# Shaping a nanobody against an antibiotic biosynthesis monooxygenase

Target, an antibiotic biosynthesis monooxygenase from Actinomycetota: MSYLNVFRYTLREDCDVAAYDALAVEMYSLAATNTEYEFESIERVAESEHSGVVLERFGSLEGARRWAKCPEHRAAMKRGRAEFYESYAGMGAVLDHEYHFDRATNTSQRSTFAE

Starting nanobody: QVQLVESGGGSVQAGGSLRLSCAASGNTGKLQLLGWFRQAPGKEREGVAALLKDSGTTYYADSVKGRFTVSLDNAKNTVYLQMNSLKPEDTALYYCAATPFLFLDKVLSERIYLYWGQGTQVTVSA

A model of the two together, with the target as the first chain:
């Protein structure tokens, strides 16, 4: 069952945002290149230069848990708390369904993951 | 996991056109962005065009907007770059790139692209 983690963050106004972005991409690349985490996708919706929401999708809750326990990821989060984050919050859920409409490409579709 | 192979590069005079192709193979089902980048001699690699795989939405660098068109043939897993009204400044090694990461504020940033082709040379003479 696909698993979604939603992570909302706010960076300190005086932090090095370019360094934060570089660390984030390094971590996403580590997740994507190691099959043990069952990584599927990451979407970031920037609210501002210093804030946003990240949608992290995994093939299962177990894959997401292995990623949460990854030593490199834990070290990056520790660095994030020390150097970059003003605050963050997250929540996770097993996906029930998803749907998509795109007017420009005239596409419409729905997927149910309980199948 | 994903292999990208570019083709279609060559030499052309200013004002001419070229069409680049990039065939994608391997585990392509999780890709979200497909992009074209270029590197002129002595310059940093820069984003040229990008396409959202699911919706077909396209993005362009200001320097190529109105002249270049990116498109995707889903059946062939092939992305194209149609380059019209070519200028000597367009001379560069052109790379195809792809990624499972969807950062809409960074679609032309090479840092979010995980997979890269070898590049194909485009030379535009005055």
């Amino acid at each position: 069952m696909s698993y979604l983690n939603v992570f909302r963050y706010t960076l300190r106004e005086d932090c090095d945002v370019a360094a934060y972005d570089a660390l984030a991409v390094e971590m996403y690349s580590l997740a994507a290149t190691n099959t043990e985490y069952e990584f599927e996708s990451i979407e970031r919706v920037a609210e501002s230069e210093h804030s946003g929401v990240v949608l992290e999708r995994f093939g299962s809750l177990e894959g997401a848990r292995r990623w949460a326990k990854c030593p490199e990821h834990r070290a990056a989060m520790k660095r994030g708390r020390a150097e970059f984050y003003e605050s963050y919050a997250g929540m996770g859920a097993v996906l029930d369904h998803e749907y998509h409409f795109d007017r420009a490409t005239n596409t419409s579709q729905r997927s149910t993951f309980a199948e | 996991q994903v292999q990208l192979v570019e083709s279609g590069g060559g030499s052309v005079q200013a004002g001419g056109s070229l069409r680049l192709s990039c065939a994608a193979s391997g585990n392509t089902g999780k890709l979200q962005l497909l992009g074209w980048f270029r590197q002129a001699p002595g310059k940093e690699r820069e984003g040229v065009a990008a396409l959202l795989k699911d919706s077909g939405t396209t993005y362009y660098a200001d320097s190529v907007k109105g002249r270049f068109t990116v498109s995707l043939d889903n059946a062939k897993n092939t992305v194209y770059l149609q380059m019209n009204s070519l200028k000597p400044e367009d001379t560069a090694l052109y790379y195809c790139a792809a990624t499972p990461f969807l950062f809409l504020d960074k679609v032309l940033s090479e840092r979010i692209y995980l997979y890269w082709g070898q590049g194909t040379q485009v030379t535009v003479s005055a």

The site combines a helical face of the target, spanning Asp21 to Thr33, with Phe39 and the strand from Glu40 to Ala46. The nanobody meets it mainly through CDR3. Numbering is sequential along each chain.

Every structure and outcome here is computed, and none is measured. Each round swaps nanobody residues in the parent, the best design so far.

## Round 1

Q: Ser55 (CDR2) grazes target Asp102. In CDR3, Phe101 packs against target Tyr28, Ser29, Ala32 and Phe39, and Phe103 against Tyr28, Ile42 and Arg44. With Ser55 to Gly, Phe101 to Lys and Phe103 to Tyr, is predicted binding stronger or weaker?

A: Weaker, with no reliable pose. Adding polar groups to a largely hydrophobic patch may be costly, but the swaps cannot be judged separately.

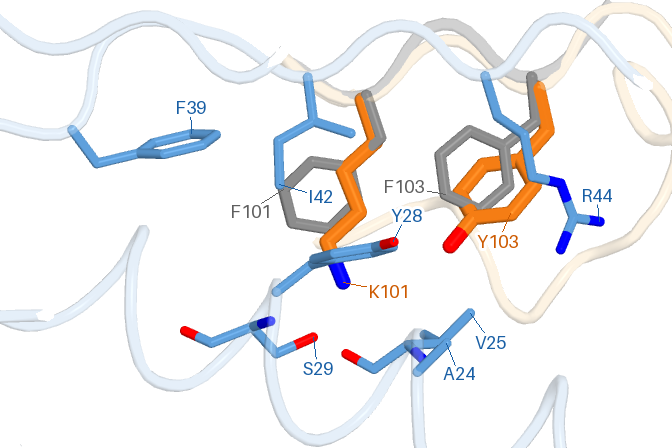
Phe101 to Lys and Phe103 to Tyr, overlaid on the parent's pose near target Tyr28, Phe39 and Ile42, with old side chains gray, new ones orange and target residues blue. Throughout, dashed lines are the polar contacts of just the one model drawn; the discussion ignores those that don't recur across predictions.

## Round 2

Q: Asp54 (CDR2) brushes target His100. Does predicted binding rise after Asp54 to Asn?

A: No, it stays flat, and the pose is uncertain. This peripheral charge seems to matter little.

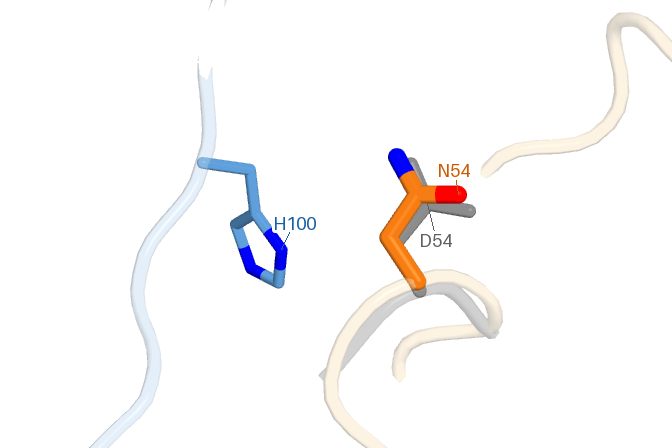
Asp54 to Asn beside target His100.

## Round 3

Q: Gly56 (CDR2) has no steady target contact. Is the Gly56 to Tyr variant predicted to bind worse than the parent?

A: No, they're comparable. Without a dependable pose, nothing shows that the ring finds a partner.

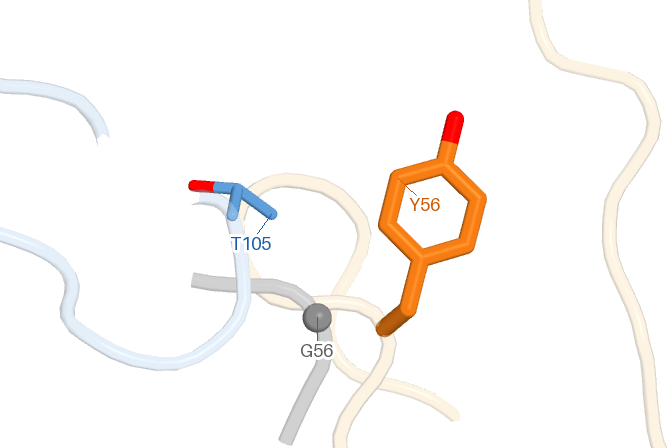
Gly56 to Tyr near target Thr105.

## Round 4

Q: Phe101 rests on target Tyr28, Ser29, Ala32 and Phe39. Good or bad for predicted binding: Phe101 to Leu?

A: Good, and this becomes the parent. Leucine keeps Tyr28 and Phe39, trading Ser29 and Ala32 for target Ile42, while nanobody Leu114 gains target Ser29. A smaller, branched hydrophobe probably fits better between helix and strand.

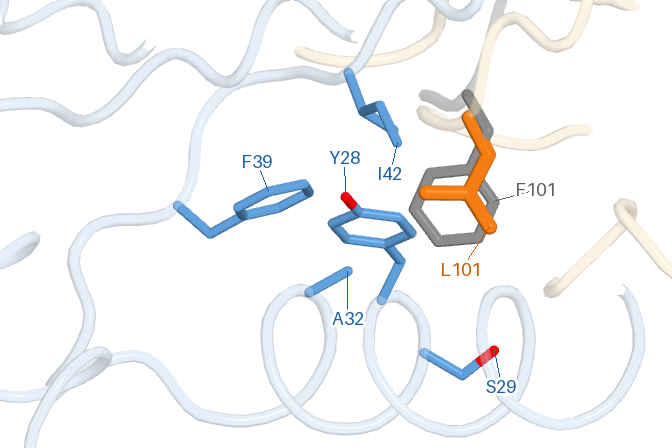
Phe101 to Leu among target Tyr28, Phe39 and Ile42.

## Round 5

Q: In CDR3, Arg111 packs against target Ala22, Ile112 grazes Val25, and Leu114 lies on Ser29. Should we expect improvement from Arg111 to Tyr, Ile112 to Ser and Leu114 to Thr?

A: No, expect a large decline, with no trustworthy pose. The trio may weaken hydrophobic cover over the helix, though no swap can be singled out.

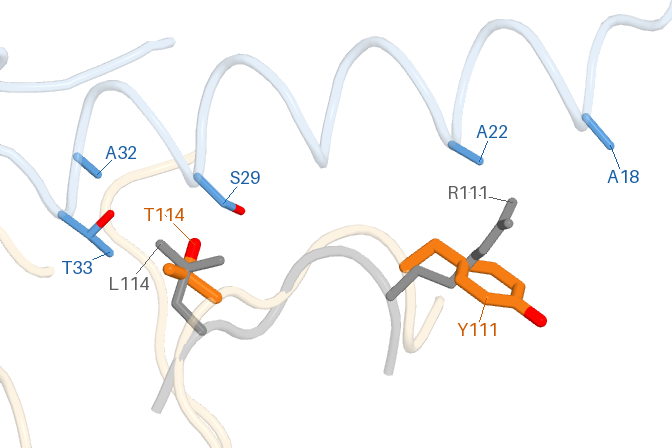
Arg111 to Tyr and Leu114 to Thr near target Ala22, Ser29 and Thr33.

## Round 6

Q: Leu102 (CDR3) forms backbone-to-backbone hydrogen bonds with target Ile42 and Arg44 and packs against Glu43. Does Leu102 to Asn make predicted binding stronger or weaker?

A: Neither; about equal. Asparagine keeps all these contacts, suggesting that this position works chiefly through its backbone.

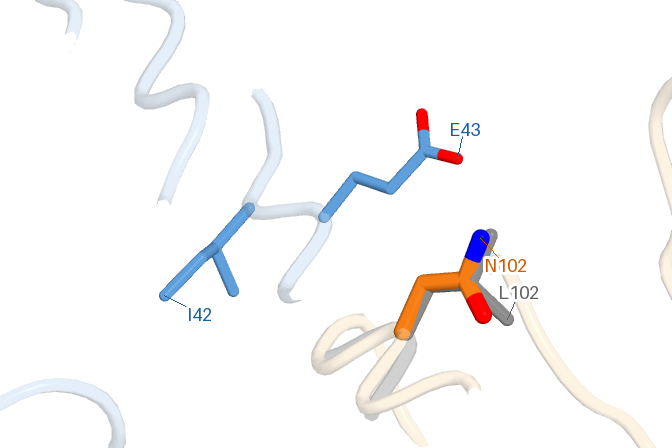
Leu102 to Asn beside target Ile42 and Glu43.

## Round 7

Q: Pro100 (CDR3) lightly touches target Ala32, Ser41 and Ile42. Does predicted binding rise after Pro100 to Ala?

A: No, it falls. Alanine gains a backbone hydrogen bond with Ile42, while nanobody Lys30 loses its bond to target Phe39's backbone. Proline's rigidity may help hold the loop in shape.

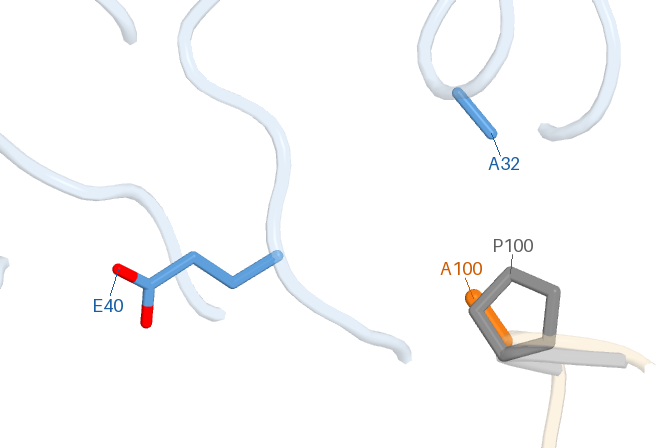
Pro100 to Ala near target Ala32 and Glu40.

## Round 8

Q: Gly29 (CDR1) and Glu110 (CDR3) lack steady target contacts, and Ile112 grazes target Val25. With Gly29 to Ser, Glu110 to Asp and Ile112 to Val, is predicted binding worse than the parent's?

A: No, it's better, and all three carry forward. The contacts are unchanged, so they neither explain the gain nor show which swap matters.

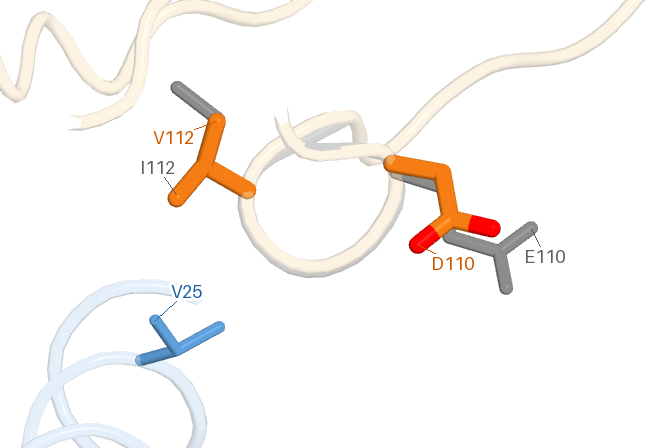
Ile112 to Val and Glu110 to Asp, with target Val25.

## Round 9

Q: Leu101 packs against target Tyr28, Phe39 and Ile42. Good or bad for predicted binding: Leu101 to Tyr?

A: Bad. Tyrosine keeps Tyr28 and Ile42 and hydrogen-bonds to target Ser29, but loses Phe39. Nanobody Gln32 gains a bond to Ile42's backbone, while Leu114 leaves Ser29. The new bonds apparently cannot offset a ring's poorer fit.

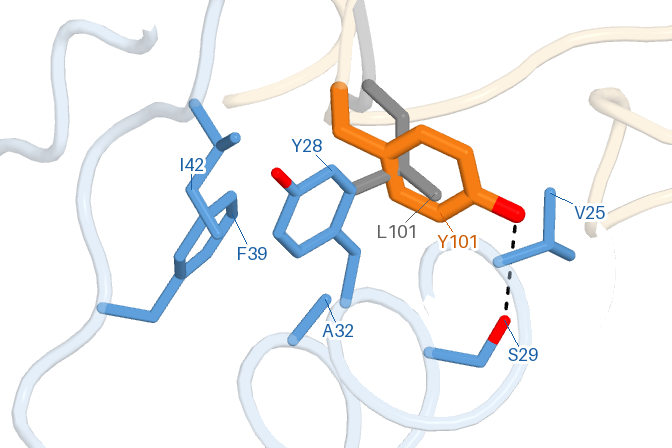
Leu101 to Tyr among target Tyr28, Ser29, Phe39 and Ile42.

## Round 10

Q: Phe103 sits against target Val25, Tyr28, Ile42 and Arg44. If we introduce Phe103 to Asp, should we expect improvement?

A: No, expect a steep decline, and no convincing pose emerges. Even with Arg44 nearby, a small charged group probably cannot replace a ring on this hydrophobic surface.

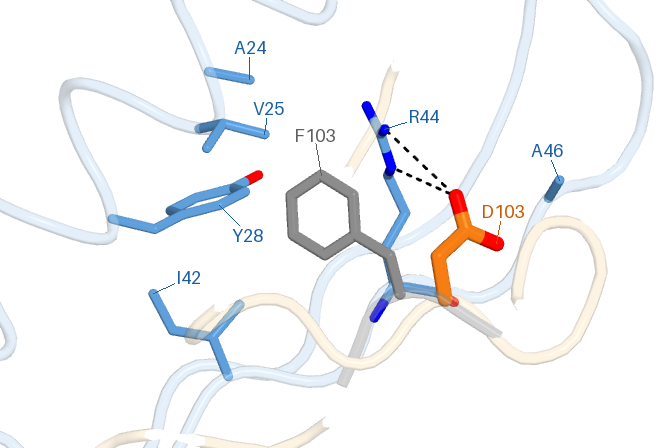
Phe103 to Asp among target Val25, Tyr28, Ile42 and Arg44.

## Round 11

Q: Ser55 just reaches target Asp102. Is predicted binding stronger or weaker with Ser55 to Asn?

A: Neither; about equal. Asparagine makes no lasting contact, so the original touch likely contributes little.

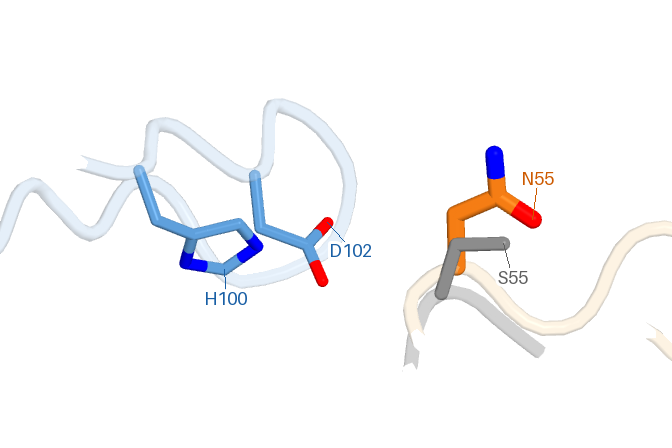
Ser55 to Asn near target His100 and Asp102.

## Round 12

Q: Asp105 (CDR3) forms a salt bridge with target Arg44 and packs against Ala46. Does predicted binding rise after Asp105 to Val?

A: No, it falls sharply, and the pose becomes unreliable. Valine cannot pair with arginine's charge, which suggests that the salt bridge is an anchor.

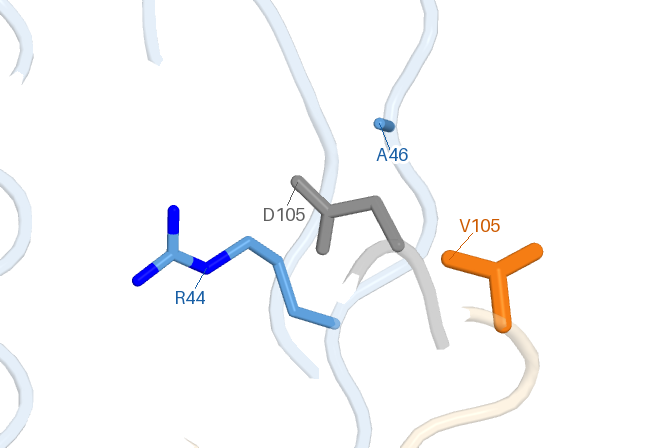
Asp105 to Val beside target Arg44 and Ala46.

## Round 13

Q: Tyr115 (CDR3) brushes target Thr33. Is the Tyr115 to Phe variant predicted to bind worse than the parent?

A: No, they're comparable. Phenylalanine has no steady contact. Nanobody Pro100 gains packing with target Ser41 and a backbone bond with Ile42, Leu104 meets target Val45, and Lys30 loses its bond to Phe39. The hydroxyl appears dispensable.

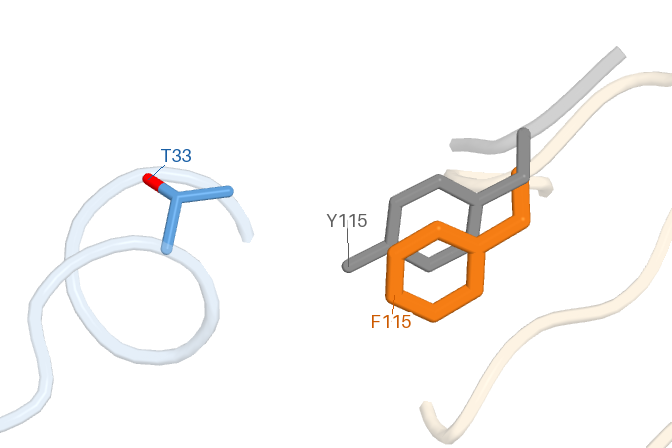
Tyr115 to Phe near target Thr33.

## Round 14

Q: Phe103 packs against target Val25, Tyr28, Ile42 and Arg44, Arg111 grazes Ala22 and Val25, and Tyr115 grazes Thr33. Good or bad for predicted binding: Phe103 to Asp, Arg111 to Ile and Tyr115 to Arg?

A: Very bad, with no credible pose. Phe103 to Asp alone causes a large drop in round 10, so this says little about the other swaps.

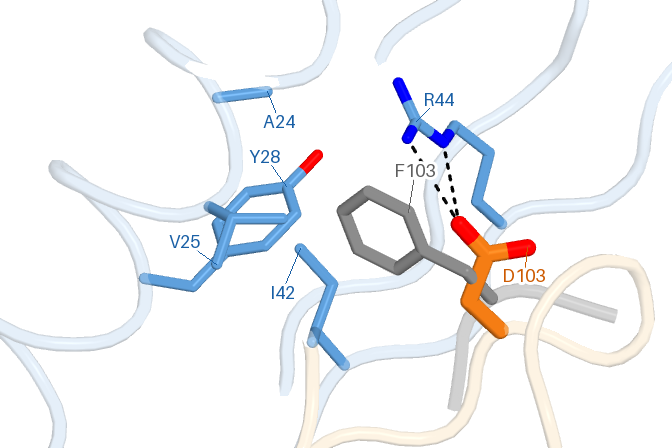
Phe103 to Asp near target Val25, Tyr28, Ile42 and Arg44.

## Round 15

Q: Arg111 makes only glancing contact with target Ala22 and Val25. If we introduce Arg111 to Leu, should we expect improvement?

A: Yes, a large improvement is expected, and this becomes the parent. Leucine packs against target Asp21, Ala22 and Val25, and nanobody Phe103 gains target Ala24. A compact hydrophobe likely covers this stretch of helix better than a long, charged side chain.

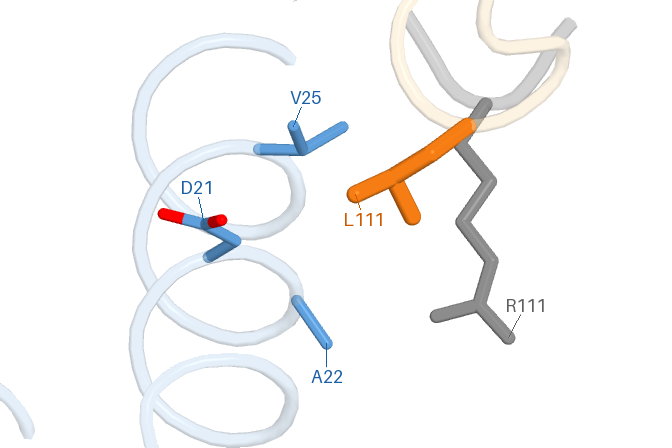
Arg111 to Leu beside target Asp21, Ala22 and Val25.

## Round 16

Q: Leu52 (CDR2) has no steady target contact. Does Leu52 to Ile make predicted binding stronger or weaker?

A: Neither; about equal. Isoleucine also stays clear of the target, which probably explains the tolerance.

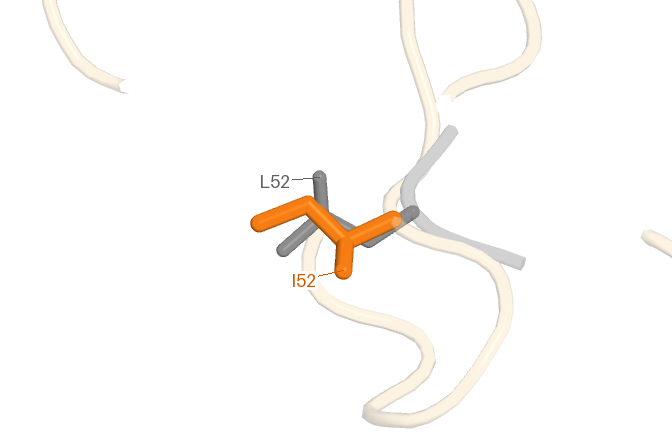
Leu52 to Ile, with no target residue close enough to draw.

## Round 17

Q: Leu101 now packs against target Tyr28 and Ile42. Does predicted binding rise after Leu101 to Pro?

A: No, it falls steeply. Proline keeps only Tyr28, while nanobody Phe103 loses target Ile42 and Leu111 loses Val25. Nanobody Gln32 bonds to Ile42's backbone, and Pro100 and Val112 gain target Ala32 and Val25, respectively. Proline probably distorts the loop and lacks leucine's reach.

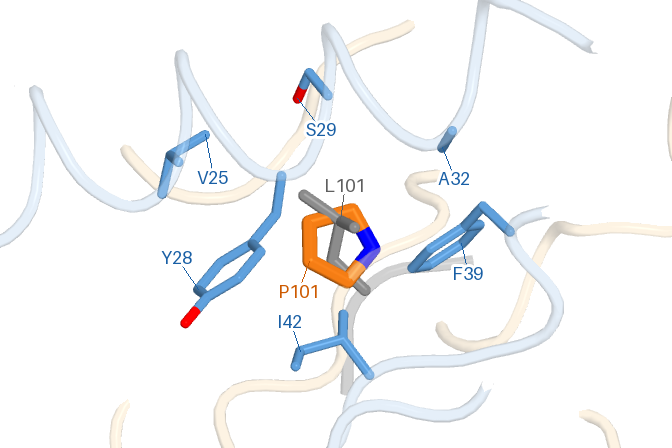
Leu101 to Pro among target Tyr28, Phe39 and Ile42.

## What this target wants

The best design comes from round 15 and carries Gly29 to Ser, Phe101 to Leu, Glu110 to Asp, Arg111 to Leu and Ile112 to Val. It is predicted to bind far better than the start, with a confidently modelled interface.

Final nanobody: QVQLVESGGGSVQAGGSLRLSCAASGNTSKLQLLGWFRQAPGKEREGVAALLKDSGTTYYADSVKGRFTVSLDNAKNTVYLQMNSLKPEDTALYYCAATPLLFLDKVLSDLVYLYWGQGTQVTVSA

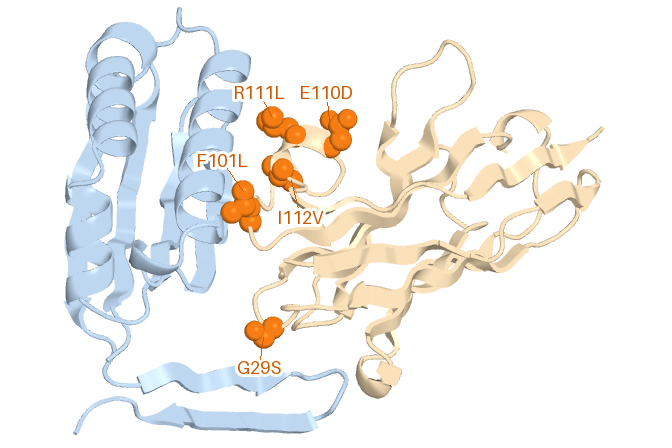
The final complex, with the target pale blue, the nanobody pale orange and the changed side chains as orange spheres.

The predictions favor a CDR3 that lays hydrophobic side chains on the helix while pairing its backbone with the strand. Leu101 suits target Tyr28 and Ile42, Phe103 fills the neighboring patch including Ala24 and Val25, and Leu111 covers Asp21, Ala22 and Val25. Nanobody positions 102 and 104 supply backbone bonds to the strand, with 102 accepting leucine or asparagine.

They also favor keeping Pro100 and the salt bridge from Asp105 to target Arg44. Nanobody Lys106 pairs with target Asp21, Lys30 bonds to Phe39's backbone and Leu114 rests on Ser29, though none is tested alone. The single CDR2 swaps make little predicted difference. The choices to avoid are an aromatic ring or proline at 101, aspartate in place of Phe103, and removing the charge at 105.